Target, a YCII-related domain-containing protein from Micrococcales: MIAVIASFTDDPARLELRPRHRERLVELHEQGLVVAAGPFGDQSGSLVLFDTDDLDEVRAAIDADPYYSAPGVTVETIQPWSIIAGAIG

Starting binder, a nanobody: QLQLVESGGGLVQAGGSLRLSCTASGSTLREGWFRQGPGKEREFVAVIFVKSGTTYYVDSVKGRFTISRDNAKNTLYLQMNSLKSEDTAVYYCAAKDLYYRGYAYWGKGTRVTVSS

Folding the sequences together gives this model.
């Protein structure tokens, strides 16, 4: 799996794009590319877990989503991640 | 058990075209093409989501390669146009099924060689 962490600042463009971004995350989850996604508790950023080991597949999905290019959104981390304990999904 | 069988690889001149096929024996959520060039790690090329028809590509193939699927035949395609020597690789089809995490199923690969 690959973890993507984004950070947010206050910007109207981010909030305008957020509803469609959330719809895309639900679609990708239903289609087996996203394991789980959501904001941090303080709303300062987000975590998305992708069901692939290929960084280029994740970058392609990010590039297809205008939210990740919006003012007020910064992609901080794209990193391989593995479960060693517990379960997700 | 899901089985994937590739075909369509071969030798082609730079600037030429080639079409790869992959047949799947079961239901999938998404299907992709990957490639491994000489001395390189396997890399993502393209994916199609079976239900929506949405596609993603690695940047190096955008505008040259087209992934598609014939749902009636359970057949995945990769149309490769304007081929370059750096496209030389073994091409693999892979599938995410309904149950297993990730691309749990892989074909044996088909070789594509692009000559100058």

The site spanned two target helices, around Gln31 and Glu57, and neighbouring loop and strand residues, including Asp51, Val35 and Ile88. All structures and binding effects here were predicted by computation, not observed in experiments.

Numbering runs sequentially along each chain, not by an antibody scheme. Edits were made to the binder, always on the best design so far, called the parent.

## Candidate 1

The edit was valine 50 to isoleucine, at a position without steady target contact. The binder bearing it was predicted to engage the target about as tightly as the parent. Isoleucine found no partner either and was not kept.

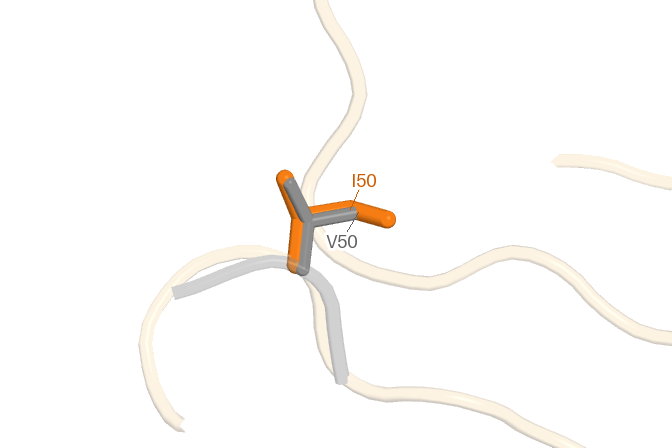
Valine 50 to isoleucine, with no target residue near enough to draw; close-ups show old side chains gray, new ones orange and target residues blue. Dashes in these pictures mark polar contacts in a single prediction; some don't hold up in repeat predictions, and the text doesn't count them.

## Candidate 2

Serine 52 to aspartate replaced a hydrogen-bond partner of target Gln31. Tighter binding was computed, and the edit was kept. Aspartate preserved that bond and formed a salt bridge with target Arg24, probably outweighing repulsion from nearby Glu27. Binder Lys51 also gained contacts with target Glu30 and Gln31.

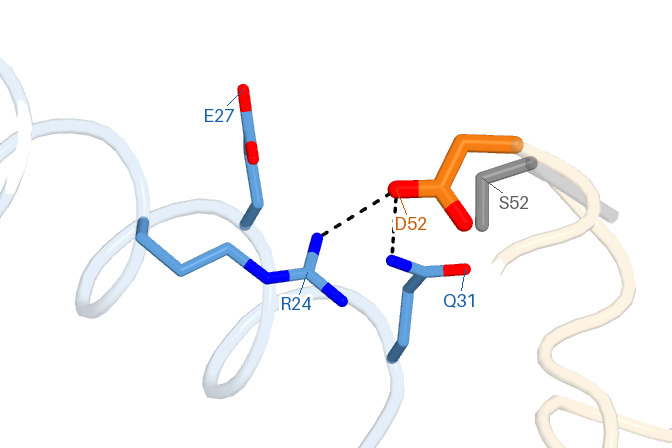
Serine 52 to aspartate, with target Arg24, Glu27 and Gln31.

## Candidate 3

The edits were phenylalanine 49 to leucine and lysine 51 to methionine. Phenylalanine had touched target Leu28, Gln31 and Leu33, and lysine Glu30 and Gln31. This candidate was expected to bind more avidly and became the parent. Both new residues lay against target Gln31, and the Glu30 salt bridge disappeared. Binder Asp52 gained contact with Gln31 and binder Tyr56 with Leu33, suggesting a better overall fit.

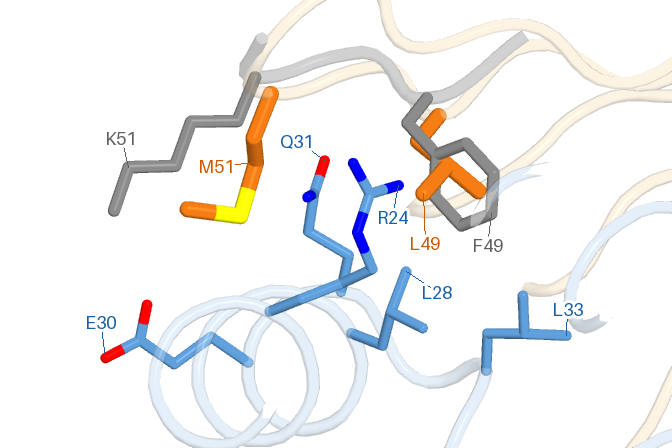
Phenylalanine 49 to leucine and lysine 51 to methionine, with target Leu28, Glu30, Gln31 and Leu33.

## Candidate 4

Leucine 49 to phenylalanine and aspartate 52 to threonine, both beside target Gln31, accompanied arginine 101 to histidine. Arginine had touched target Val35, Asp51 and the Ile88 backbone. The modelled binder engaged far less tightly than the parent. Histidine reached only Asp51, and threonine made no hydrogen bond to Gln31. Either loss may have mattered, although phenylalanine recovered its earlier contacts.

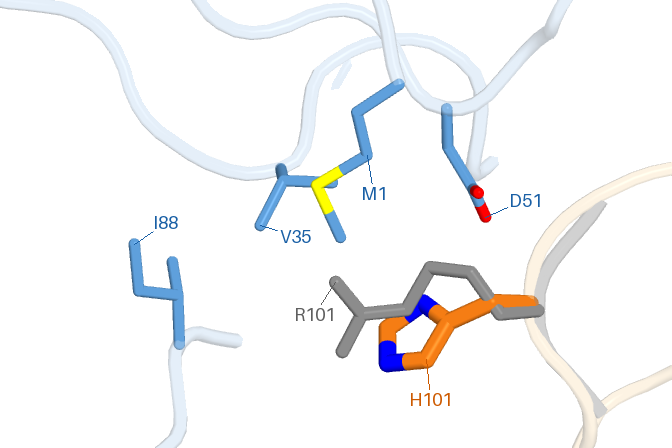
Arginine 101 to histidine, with target Met1, Val35, Asp51 and Ile88.

## Candidate 5

Leucine 49 to serine shortened a side chain resting on target Gln31. Much weaker binding was computed. No reliable bound arrangement emerged, suggesting that this position needed nonpolar bulk.

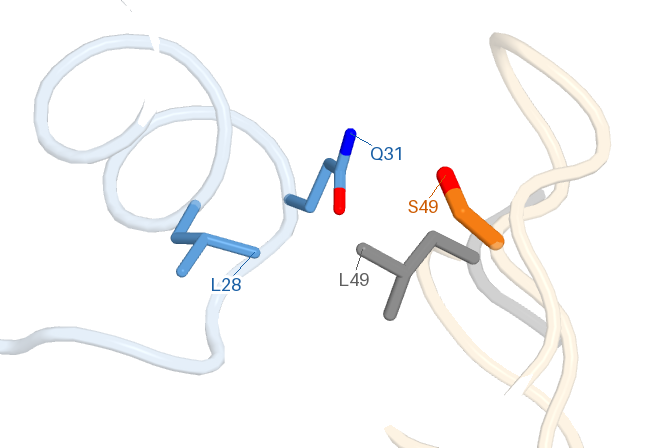
Leucine 49 to serine, with target Leu28 and Gln31.

## Candidate 6

The edit was arginine 30 to histidine. Arginine had formed salt bridges with target Asp51 and Glu57, hydrogen-bonded to the Gly32 and Asp51 backbones, and touched Leu33. The candidate was expected to bind far less avidly than the parent, and its placement was uncertain. Shorter and mostly neutral, histidine probably could not sustain that network.

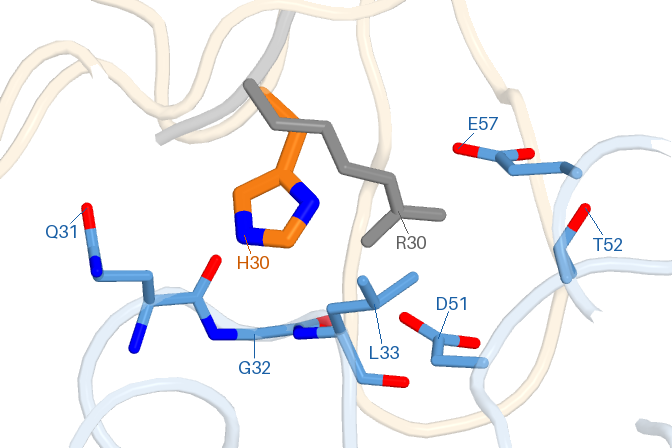
Arginine 30 to histidine, overlaid on the parent's pose, with target Gly32, Leu33, Asp51 and Glu57.

## Candidate 7

Arginine 30 to asparagine came with valine 47 to tyrosine and aspartate 52 to serine. Arginine had held the network just described, valine had grazed target Glu57, and aspartate had bonded to Gln31. Predicted engagement was far looser than the parent's. Without a dependable pose, losing arginine was a plausible but unisolated cause.

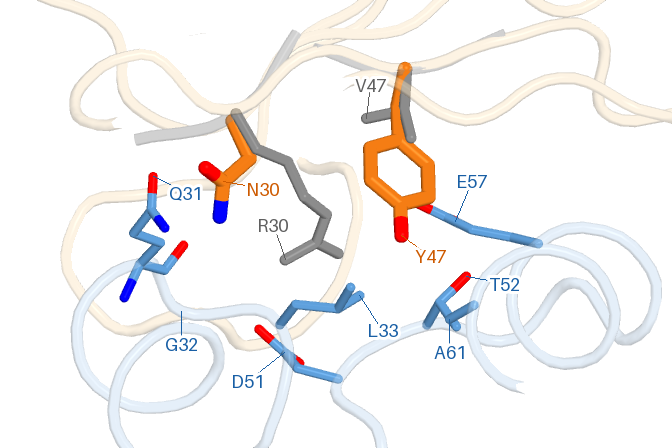
Arginine 30 to asparagine and valine 47 to tyrosine, overlaid on the parent's pose, with target Asp51, Glu57 and Ala61.

## Candidate 8

Valine 47 to arginine and arginine 101 to phenylalanine altered a marginal contact with target Glu57 and contacts with Val35, Asp51 and Ile88, respectively. Computed binding was much weaker, with no trustworthy pose. Crowding at 47 or a lost hydrogen bond at 101 could have contributed.

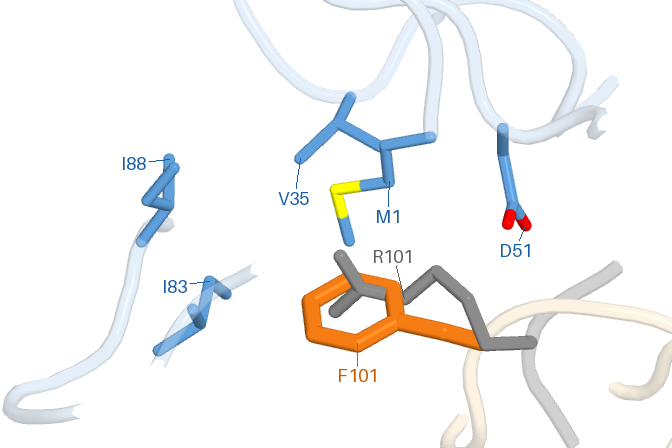
Arginine 101 to phenylalanine, with target Val35, Asp51 and Ile88.

## Candidate 9

Leucine 29 to serine and aspartate 52 to threonine changed two residues lying against target Gln31. This binder was expected to bind far less avidly than the parent. Serine traded packing for a bond to the Gln31 backbone, while threonine retained aspartate's bonds. These modest changes did not explain so large a drop.

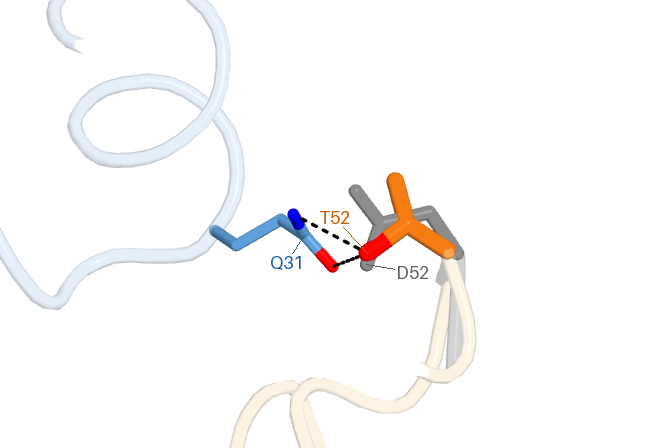
Aspartate 52 to threonine, with target Gln31.

## Candidate 10

Tyrosine 56 to proline was paired with arginine 101 to serine. Tyrosine had covered target Leu33, Ala60, Ala61 and Ala64, while arginine had reached Val35, Asp51 and Ile88. The binder was predicted to engage far less tightly and could not be placed reliably. Both edits removed large contacting side chains, and proline may also have distorted the backbone.

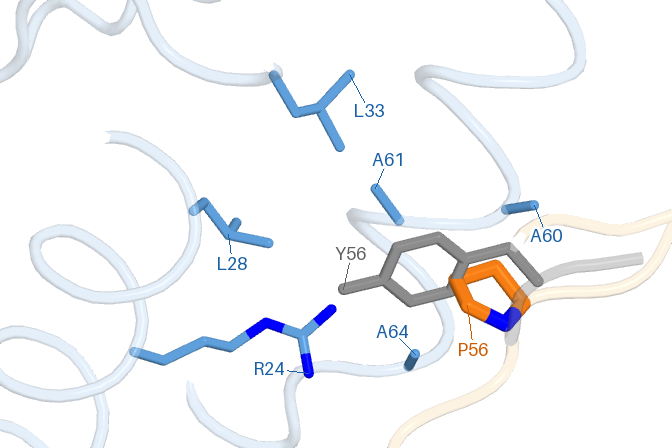
Tyrosine 56 to proline, with target Leu33, Ala60, Ala61 and Ala64.

## Candidate 11

The edits were leucine 49 to asparagine and lysine 96 to glutamine. Leucine had touched target Gln31, and lysine Gly32 and Asp51. Much weaker binding was computed, without a credible pose. The resemblance to candidate 5 pointed toward polarity at 49, though neither edit was isolated.

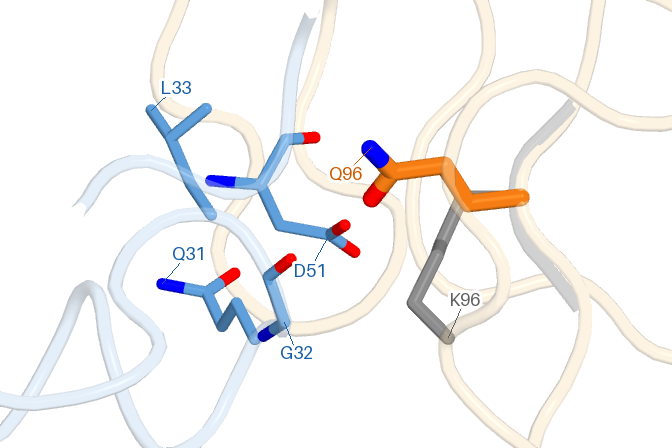
Lysine 96 to glutamine, overlaid on the parent's pose, with target Gly32 and Asp51.

## Candidate 12

Tyrosine 56 to glutamine replaced the ring covering target Leu33, Ala60, Ala61 and Ala64. The candidate was expected to bind far less avidly than the parent. Glutamine bonded to the Ala61 backbone but lost Leu33 and Ala64. This nonpolar patch apparently favored broad coverage over an added hydrogen bond.

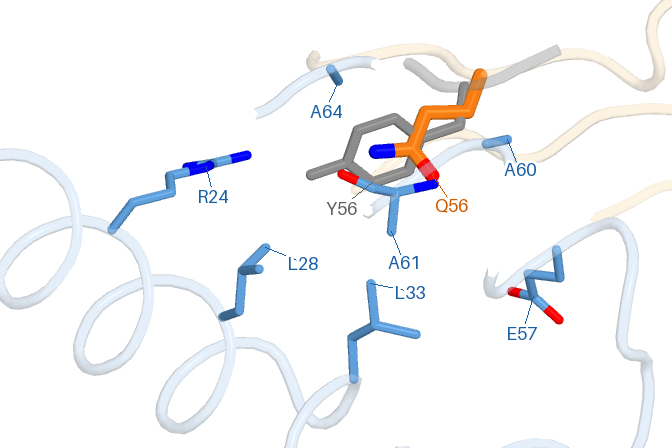
Tyrosine 56 to glutamine, with target Leu33, Ala60, Ala61 and Ala64.

## Candidate 13

Aspartate 97 to threonine, leucine 98 to proline and tyrosine 99 to glutamate changed a loop stretch without steady target contact. The modelled binder engaged more tightly than the parent, and all three edits were carried forward. The new residues made no lasting contacts to explain the gain; proline may have stiffened the loop in a useful shape.

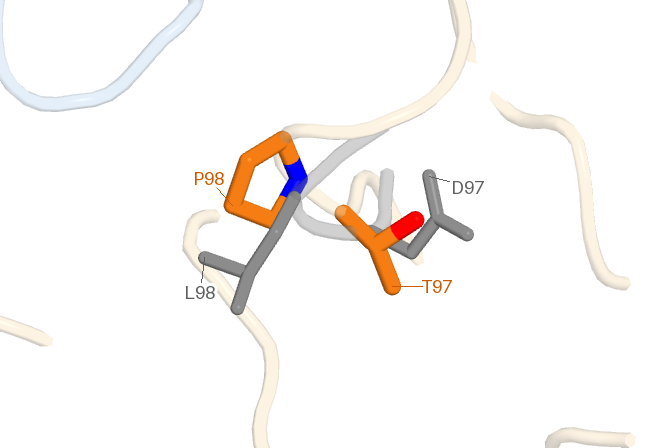
Aspartate 97 to threonine and leucine 98 to proline, with no target residue near enough to draw.

## Candidate 14

Glycine 102 to lysine added a side chain where the binder backbone bonded to target Asp51. Computed binding was essentially unaltered, so the parent stayed. Lysine kept that bond and added packing and a salt bridge to target Asp53, perhaps offset by the cost of immobilizing a flexible side chain.

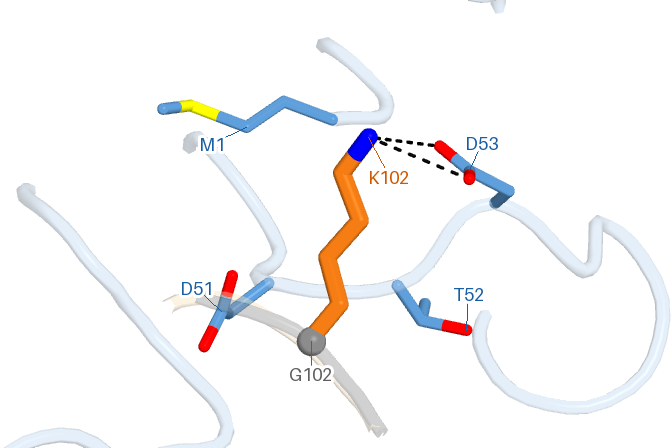
Glycine 102 to lysine, with target Asp51 and Asp53.

## Candidate 15

Tyrosine 103 to isoleucine replaced a residue that lay against target Glu57 and hydrogen-bonded to it. This binder was expected to bind less avidly than the parent. Isoleucine, shorter and lacking a hydroxyl, made no steady contact. Binder Val47 settled against Glu57 but apparently could not compensate.

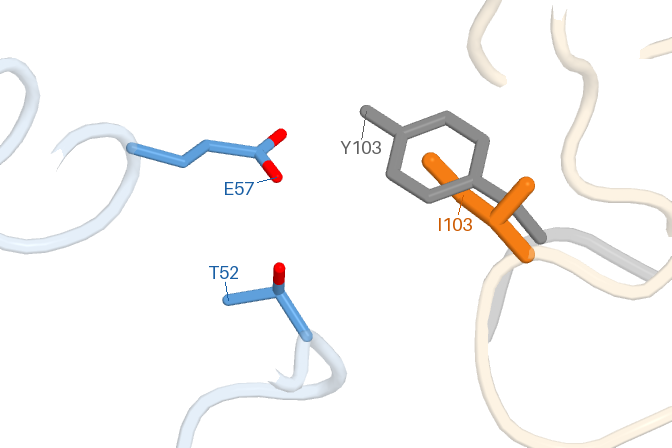
Tyrosine 103 to isoleucine, with target Thr52 and Glu57.

## Candidate 16

Leucine 29 to histidine and methionine 51 to tyrosine, both at target Gln31, accompanied tyrosine 103 to arginine, at target Glu57. Predicted engagement was far looser than the parent's. Histidine bonded to the target backbone, but binder position 51 lost its bond to Gln31, binder Gly102 lost its bond to Asp51, and arginine found no steady partner. The losses probably outweighed the gains.

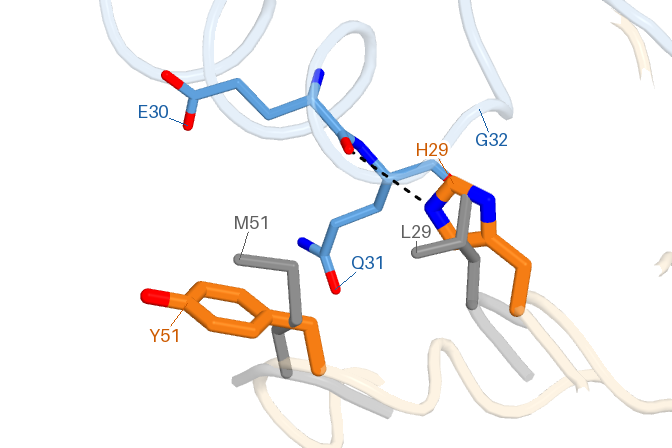
Leucine 29 to histidine and methionine 51 to tyrosine, with target Glu30, Gln31 and Gly32.

## Candidate 17

Leucine 29 to aspartate came with arginine 101 to phenylalanine. Leucine had touched target Gln31, and arginine Val35 and the Ile88 backbone. Weaker binding was computed. Aspartate only brushed Gln31, while phenylalanine met target Met1, Val35 and Asp51 without bonding to Ile88. Either change could have been responsible.

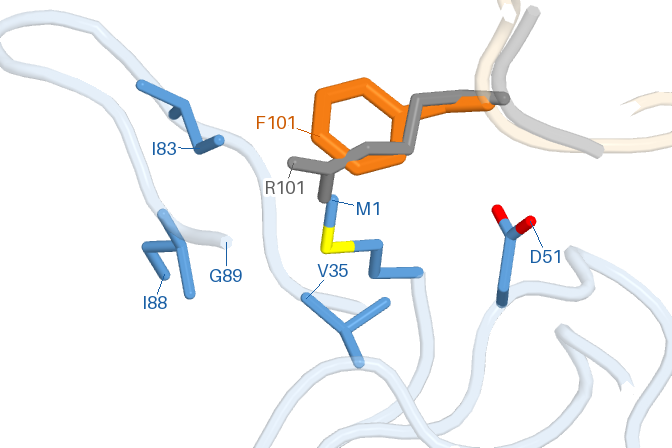
Arginine 101 to phenylalanine, with target Met1, Val35, Asp51 and Ile88.

## Candidate 18

Aspartate 52 to histidine and lysine 96 to glutamine replaced salt-bridge partners of target Arg24 and Asp51, respectively. The candidate was expected to bind about as avidly as the parent and was not kept. Histidine lay against target Glu27 and Gln31, glutamine hydrogen-bonded to Asp51, and binder Thr54 lost its bond to Arg24. The new contacts and relief of Glu27 repulsion may have balanced the losses.

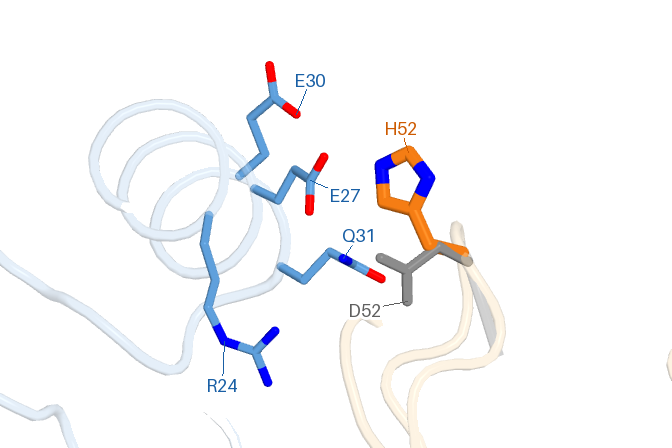
Aspartate 52 to histidine, with target Arg24, Glu27 and Gln31.

## Final design

The best design was candidate 13: QLQLVESGGGLVQAGGSLRLSCTASGSTLREGWFRQGPGKEREFVAVILVMDGTTYYVDSVKGRFTISRDNAKNTLYLQMNSLKSEDTAVYYCAAKTPEYRGYAYWGKGTRVTVSS

It carried Leu49, Met51, Asp52, Thr97, Pro98 and Glu99. Its interface was confidently modelled, and its predicted binding was far better than the starting binder's.

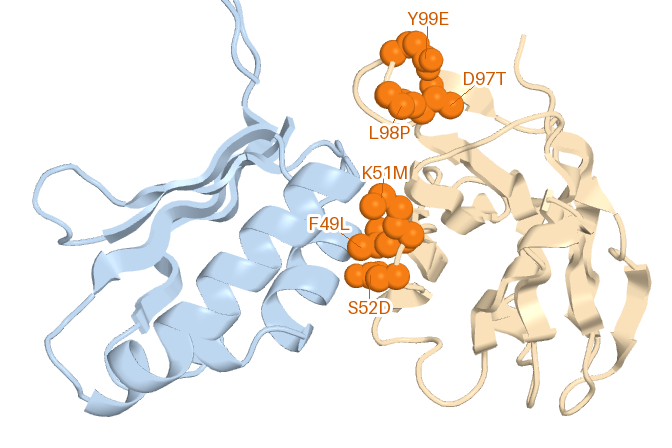
The final complex, with the target pale blue, the binder pale orange and side chains differing from the start as orange spheres.

## What the target favored

Single edits gave the clearest guidance. The predictions favored binder arginine at 30 for target Asp51 and Glu57, nonpolar bulk at 49 against Gln31, tyrosine at 56 over the alanine patch, and tyrosine at 103 against Glu57. Aspartate beat serine at binder position 52, though its charge did not appear essential.

Combined edits suggested, less firmly, keeping binder Leu29, Met51, Arg101 and the revised loop at 97 to 99. Binder Phe34 and Phe44 touched target Asp54 but were never varied. Overall, the predictions favored preserving existing packing and the Arg30 network over adding isolated polar contacts, and avoiding small polar residues at 49, shorter ones at 30, or loss of the rings at 56 and 103.